Side-chain variants of a minibinder against a putative bacterial zinc protease domain

The starting design was a helical minibinder of 94 residues that could not be placed with confidence on its target, a bacterial putative ATP-dependent zinc protease domain-containing protein. All structures here were computed, and every outcome reflects a predicted interface score rather than a measured affinity.

Target sequence: MKKQELLVIGWREWLDLPELQIKQMKAKIDTGARSSALHAFHIEQFQDEGKPMISFSVHPYQRDTHHTVIAQAQVLEWRLVRNSGGVAQLRPVIQTRVKLGEKQWPIELTLTNRDVMGFRMLLGREAVRQRFLVDPGHSFVLSHPRA

Starting binder sequence: GELSPEEEYEARGRMRRWLGRTIFRANYLLEEIAASGRAGDLEEEARLFRTIMRILEALYLAARRFKDYDSERFVALLRAVLVEDQAERERARQ

Modelled complex:
Amino acid sequence: MKKQELLVIGWREWLDLPELQIKQMKAKIDTGARSSALHAFHIEQFQDEGKPMISFSVHPYQRDTHHTVIAQAQVLEWRLVRNSGGVAQLRPVIQTRVKLGEKQWPIELTLTNRDVMGFRMLLGREAVRQRFLVDPGHSFVLSHPRA
Amino acid sequence: GELSPEEEYEARGRMRRWLGRTIFRANYLLEEIAASGRAGDLEEEARLFRTIMRILEALYLAARRFKDYDSERFVALLRAVLVEDQAERERARQ
Repeated sequence: MKKQELLVIGWREWLDLPELQIKQMKAKIDTGARSSALHAFHIEQFQDEGKPMISFSVHPYQRDTHHTVIAQAQVLEWRLVRNSGGVAQLRPVIQTRVKLGEKQWPIELTLTNRDVMGFRMLLGREAVRQRFLVDPGHSFVLSHPRA
Repeated sequence: GELSPEEEYEARGRMRRWLGRTIFRANYLLEEIAASGRAGDLEEEARLFRTIMRILEALYLAARRFKDYDSERFVALLRAVLVEDQAERERARQ
């Protein structure tokens, strides 16, 4: 990839999480946060052939609590993080692929039990670095709801 | 007596599921602890802290009984962080 030809994305975009069967979810691009985060609920841990797994539910669309996606993923780790109020929280971390425009790549994604600033998902600095330039003045630069 | 290997495997599975649910309950309790402190309700803060610590102690002992050393270590780490956080809050009030 040429260093100076990174595609531009806005401060928010539509993206897919194909392995979780989530399409066209609105995400905030947050270079101030190192890690990506997804709002999930009804999180239950189980084992599959000795692997630690979680099952969880997502409401991928704003203001729609009737459209629920149930997904499963292997837990990479449980990570201790502090929220903006300094409160320690434990969050499971998964690895999953994200698709934004024509690019698709793996990210680490923490699951949280609360919306993050009114978004179901944040796409953090580690997911964006060396892949995109972020334009904080525009929305939906690379993604289109029907494109 | 002692549990069969199959019974121990199933009991560890139940314990791990309980751990997962308890972690998310713990996150809510931690926010309530902080909110109680901001409101000046130090008795409620202390009560909630004792509640979560009792839950974690029970989980720690269960992890040890079923020789789930990964869960045991994880719960011990969480407990240590919560104890330190509470101590810092108490020091800040002196």

Each variant was made from, and compared with, the best design up to that point, called the working design. The variant R16S+N27L, with both edits in binder helix 1, was inferior to the start by the score. It shortened a long, charged side chain and made a polar one hydrophobic. Neither design had a dependable pose, so contacts could not explain the difference.

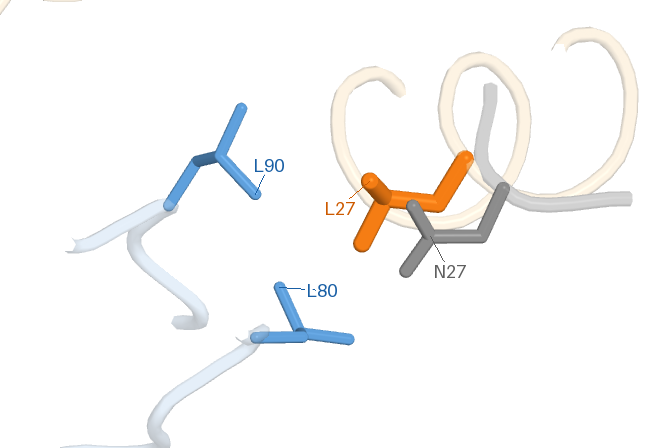
N27L near target L80 and L90, with the old binder laid onto the new pose, the old side chain in gray, the new one in orange and target residues in blue. In every panel, a dashed line is a polar contact in that particular model; the text goes by what most predictions agree on, which may be fewer bonds.

R17Q+E31N, on the same helix, was a poorer predicted binder than the start. Neutral amides replaced a positive and a negative side chain, but the binder's placement remained uncertain, and neither edit could be singled out.

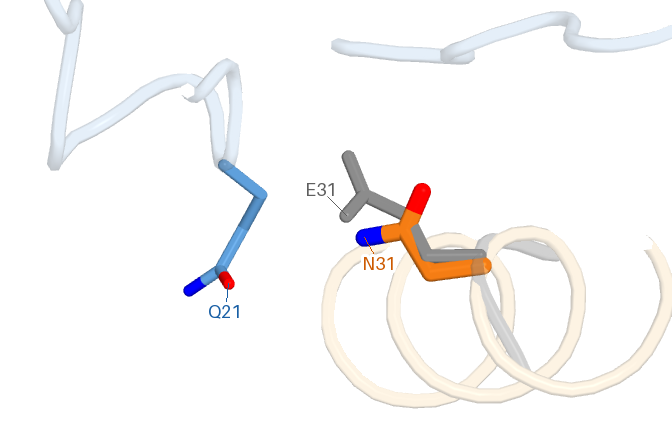
E31N near target Q21, with the old binder laid onto the new pose.

With E31K alone, predicted binding was reduced. Reversing this charge on helix 1 left the complex as poorly defined as before, and the start remained the working design.

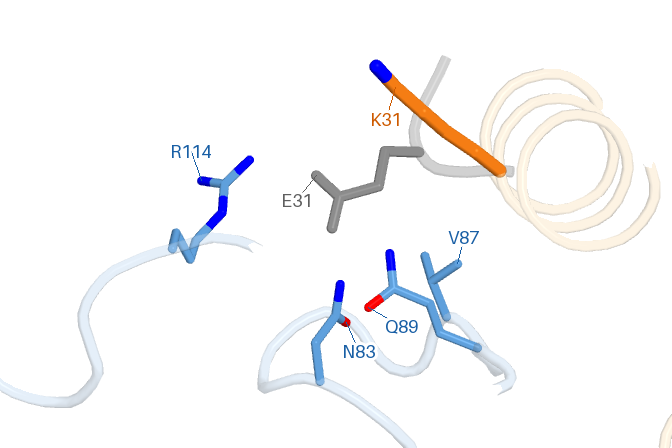
E31K with target N83, V87, Q89 and R114.

R16Y, in helix 1, was predicted to stabilize the complex greatly. The binder now took up a well-defined position, with its Y16 lying against target Q45, F46, Q47 and P52, all in strands. A tyrosine ring offers a broad, rigid surface, which probably suited this patch better than a flexible, charged arginine. The edit was carried forward into the working design.

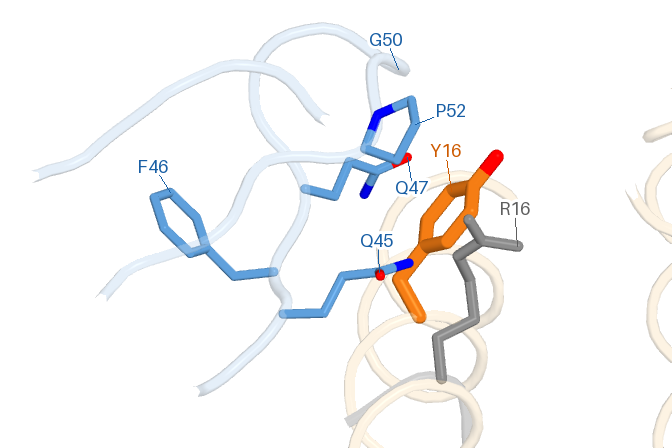
R16Y with target Q45, F46, Q47, G50 and P52.

The helix 1 pair G20M+L30H was computed to be highly unfavorable. Binder G20 had only grazed target Q45 and W78, as binder L30 had grazed target V87 and A88, and the variant had no reliable pose. Methionine may have needed room that the closely approaching helix did not leave, although its effect could not be separated from that of the more polar histidine.

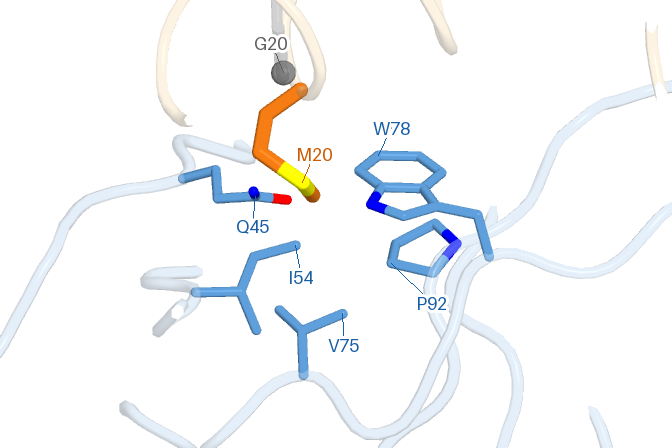
G20M laid onto the earlier design's pose, with target Q45, I54, V75, W78 and P92.

D85N, in helix 3, sharply reduced predicted binding. Binder D85 had formed a salt bridge with target R82, and with asparagine the binder could no longer be placed confidently. Because asparagine keeps nearly the shape of aspartate but lacks its charge, the result suggested that the charge itself mattered.

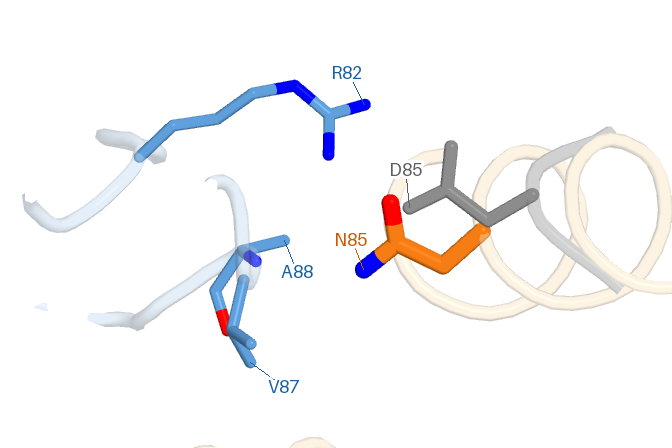
D85N on the earlier design's pose, beside target R82, V87 and A88.

Y9R+E31Q was far inferior by the score. In helix 1, binder Y9 had rested against target Q47 and made a backbone hydrogen bond with it. Farther along, binder E31 had hydrogen-bonded to target N83 and Q89 and lain against target R114 in a salt bridge. Glutamine could not keep that charge pairing, which may have contributed to the variant's uncertain pose, but the new arginine could also have been responsible.

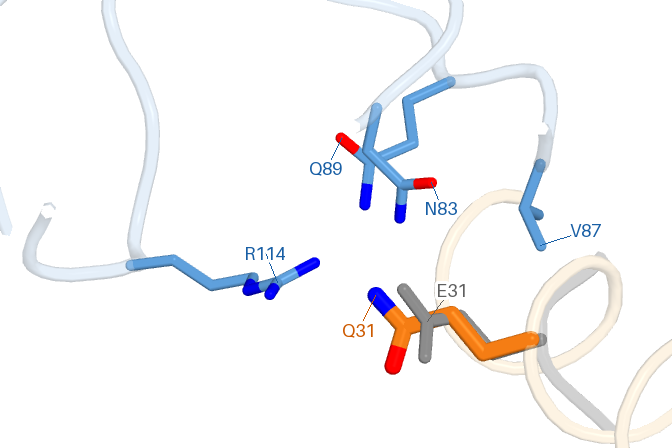
E31Q with target N83, V87, Q89 and R114.

R47E, a charge reversal in helix 2, was predicted to destabilize the complex. Neither the arginine nor the glutamate touched the target consistently, so direct contacts did not account for the result.

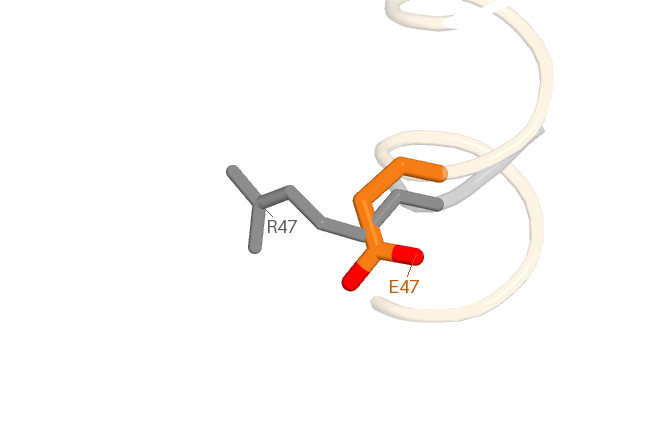
R47E, with no target residue close enough to be drawn.

Combining edits in helices 1 and 3, N27T+L78N gave a much poorer predicted binder. Binder N27 had met target Q89 and hydrogen-bonded to the backbone of target L90, while binder L78 had packed against that same leucine. No dependable pose remained. Threonine may have been too short to reach the backbone, and asparagine may have been too polar for a hydrophobic contact, but the variant did not distinguish these possibilities.

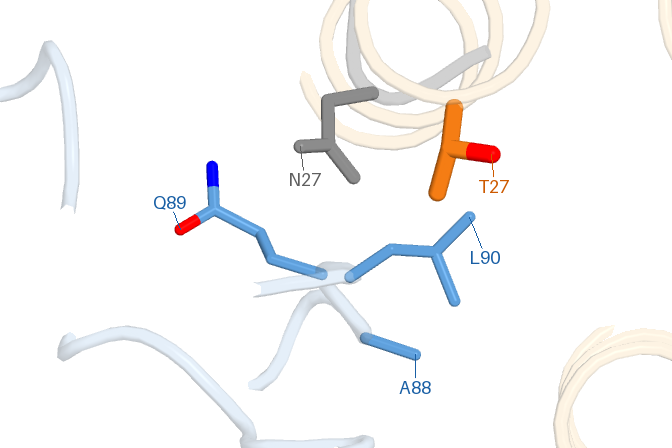
N27T superimposed on the earlier design's pose, with target A88, Q89 and L90.

For Y16L, predicted binding was greatly reduced. The tyrosine's contacts with target Q45, F46, Q47 and P52 gave way to an ill-defined complex. Since neither leucine nor the original arginine supported a clear pose, this binder position appeared to need something tyrosine offered beyond hydrophobicity or length, plausibly its flat aromatic face.

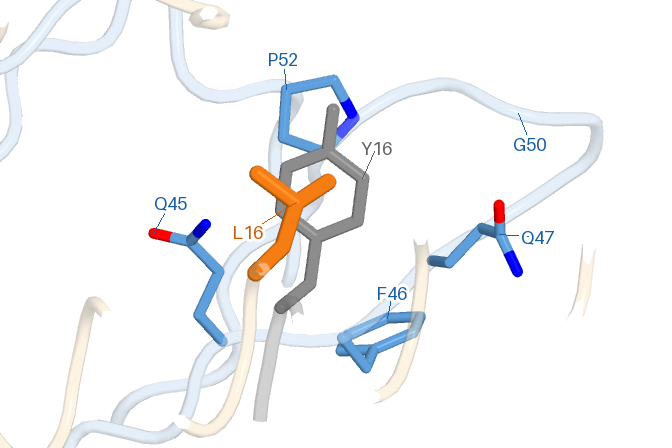
Y16L on the earlier design's pose, with target Q45, F46, Q47, G50 and P52.

The single edit E31L was computed to be strongly unfavorable. Leucine could reproduce neither the glutamate's hydrogen bonds to target N83 and Q89 nor its salt bridge to target R114, and the binder's placement became uncertain. With no accompanying edit, this variant pointed directly to the value of an acidic side chain facing that polar patch.

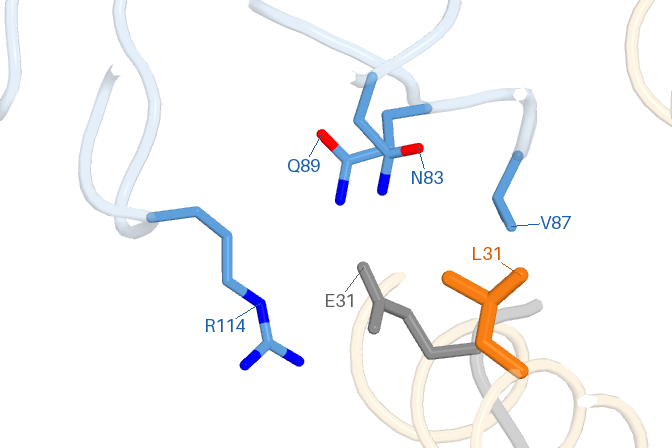
E31L laid onto the earlier design's pose, near target N83, V87, Q89 and R114.

I23V+N27D, a turn apart on helix 1, was predicted to destabilize the complex severely. Binder I23 had packed against target W78 and L90, next to the hydrogen bond from binder N27 to the backbone of target L90. The variant lacked a reliable pose. Valine offers less hydrophobic surface than isoleucine, and aspartate adds a charge while giving up the amide's hydrogen-bond donor, so either small change could have spoiled a close fit.

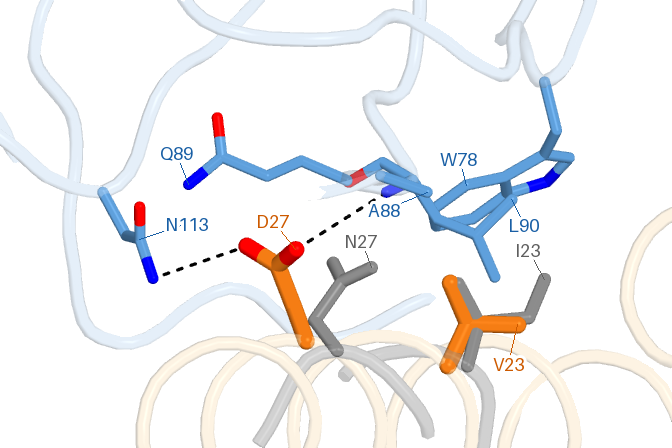
I23V+N27D with target W78, A88, Q89, L90 and N113.

Y9E, early in helix 1, was far superior by the score. The tyrosine's contacts with target Q47 disappeared, and the glutamate found no regular partner, but the interface shifted elsewhere. Binder Y16 gained a backbone hydrogen bond with target Q45, binder F24 reached target L111, and binder Y28 hydrogen-bonded to the backbone of target N113. In exchange, binder R12 left target Q47, binder Y16 left target P52, and binder E31 lost its hydrogen bond to target N83. The benefit may have come from this reseating, since the edited residue's own contacts did not explain it. The working design now carried R16Y+Y9E.

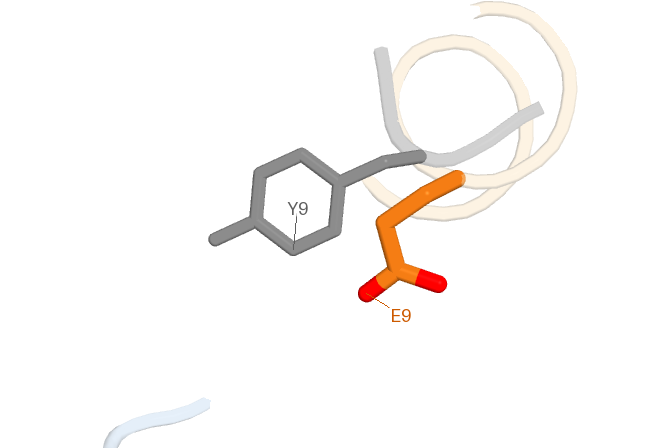
Y9E, with the old binder laid onto the new pose and no target residue near enough to be drawn.

In helix 3, L77F produced a far poorer predicted binder. Binder L77 had sat against target L80, whereas the phenylalanine variant could not be positioned reliably. Both side chains are hydrophobic, so the ring's greater bulk or different shape was the likelier difficulty.

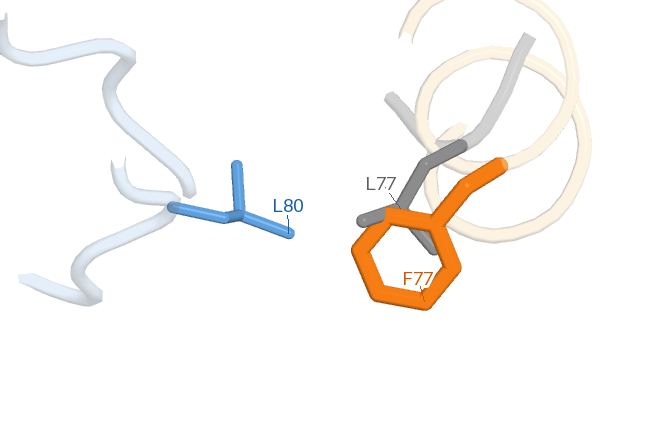
L77F beside target L80.

With E9Y+F74A, predicted binding was improved. The restored binder Y9 recovered its packing and backbone hydrogen bond with target Q47, and in helix 3 binder A74 still touched target W78 and L90, as the phenylalanine had. Binder R12 and Y16 regained target Q47 and P52, respectively, and binder L78 added a contact with target A88. Meanwhile, binder F24 lost target L111 and T112, and binder Y28 lost its bond to the backbone of target N113.

This variant became the working design. It differed from the earlier R16Y design only by F74A and stood above it in the ranking, so alanine was favored when binder position 9 held tyrosine, perhaps because it let helix 3 settle more easily against the target. Whether the return to tyrosine itself helped remained unresolved.

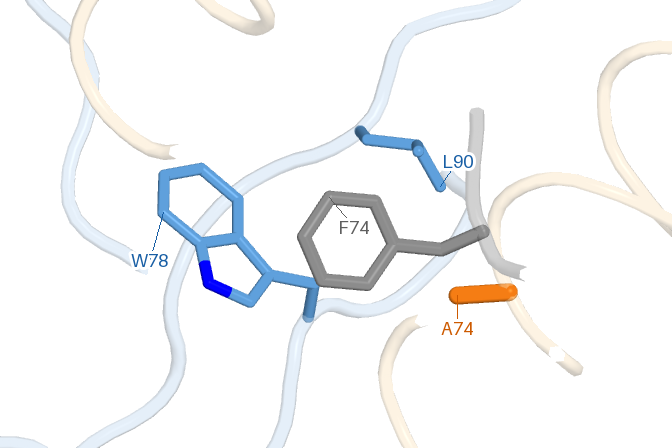
F74A with target W78 and L90.

L30W, in helix 1, was inferior by the score. The leucine had only brushed target V87 and A88, while the tryptophan packed against target V87. A fuller local contact thus did not make a better design, and the contacts gave no clear reason for the decline.

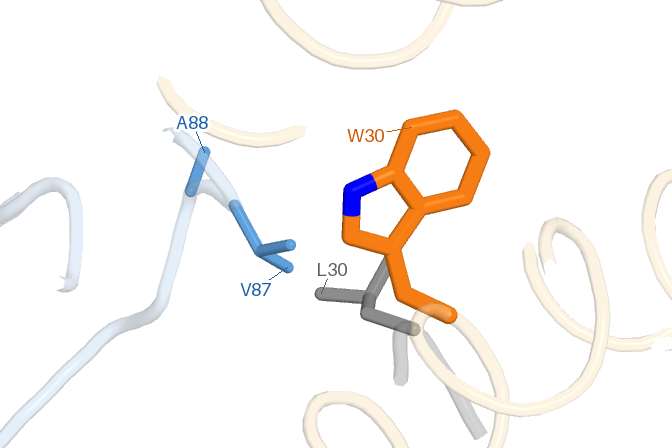
L30W beside target V87 and A88.

E31W was computed to be very unfavorable. In the working design, binder E31 had a hydrogen bond to target Q89 and a salt bridge to target R114, and with tryptophan no clear pose remained. As with leucine, loss of the carboxylate was a plausible cause, here possibly compounded by bulk.

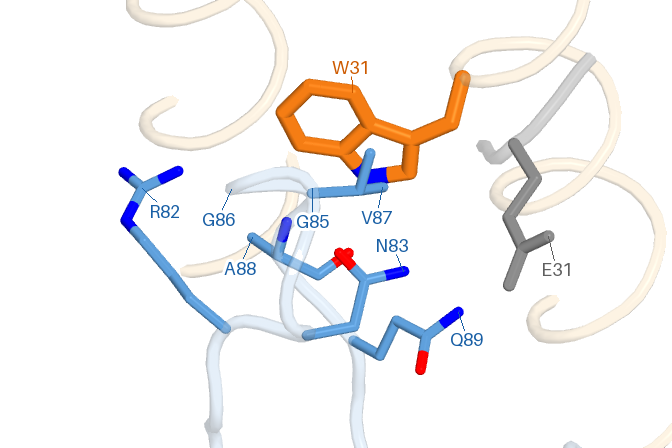
E31W on the earlier design's pose, with target R82, N83, G85, G86, V87, A88 and Q89.

The best design overall was the one produced by E9Y+F74A. Because position 9 had returned to tyrosine, it differed from the start only by R16Y+F74A, yet it was far superior by the score and had a confidently predicted interface.

Final binder sequence: GELSPEEEYEARGRMYRWLGRTIFRANYLLEEIAASGRAGDLEEEARLFRTIMRILEALYLAARRFKDYDSERAVALLRAVLVEDQAERERARQ

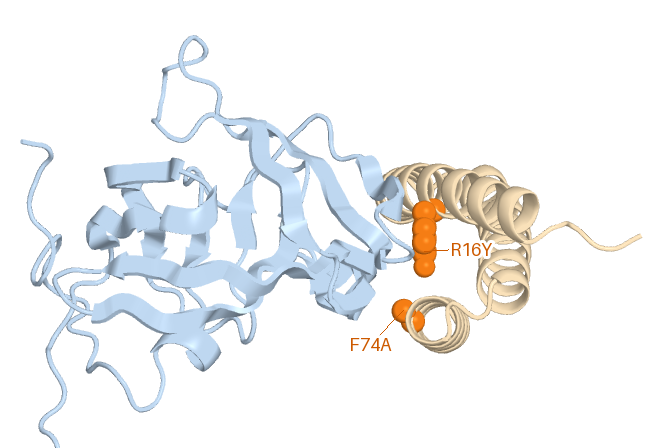
The whole final complex, with the target in pale blue, the binder in pale orange and the side chains changed by R16Y+F74A as orange spheres.

Taken together, the predictions favored a binder that presented helices 1 and 3 to the target's strands and neighboring loops. The clearest preference was for tyrosine at binder position 16, against target Q45, F46, Q47 and P52. A hydrophobic center formed where binder L19, I23, F24 and A74 gathered around target W78, binder I23, A74 and L78 met target L90, and binder L77, L78 and V81 covered target L80. Within it, the predictions preferred alanine at binder position 74 and leucine at 77 to phenylalanine, while the roles of binder L19, F24 and V81 rested on modelled contacts alone.

Around that center, the predictions favored acidic side chains at binder positions 31 and 85, facing target R114 and R82, respectively. Binder N27 supplied a hydrogen bond to the backbone of target L90, though it was edited only in combination. Binder R21 and R73 formed untested salt bridges with target E44 and E77, respectively. Binder Y9 and R12 met target Q47, but those contacts appeared dispensable. The changes to avoid, on this computed evidence, were replacing the binder's ring at 16 with an aliphatic or basic side chain, removing the negative charge at 31 or 85, reversing the charge at 47, and placing large aromatic side chains at 30 or 77.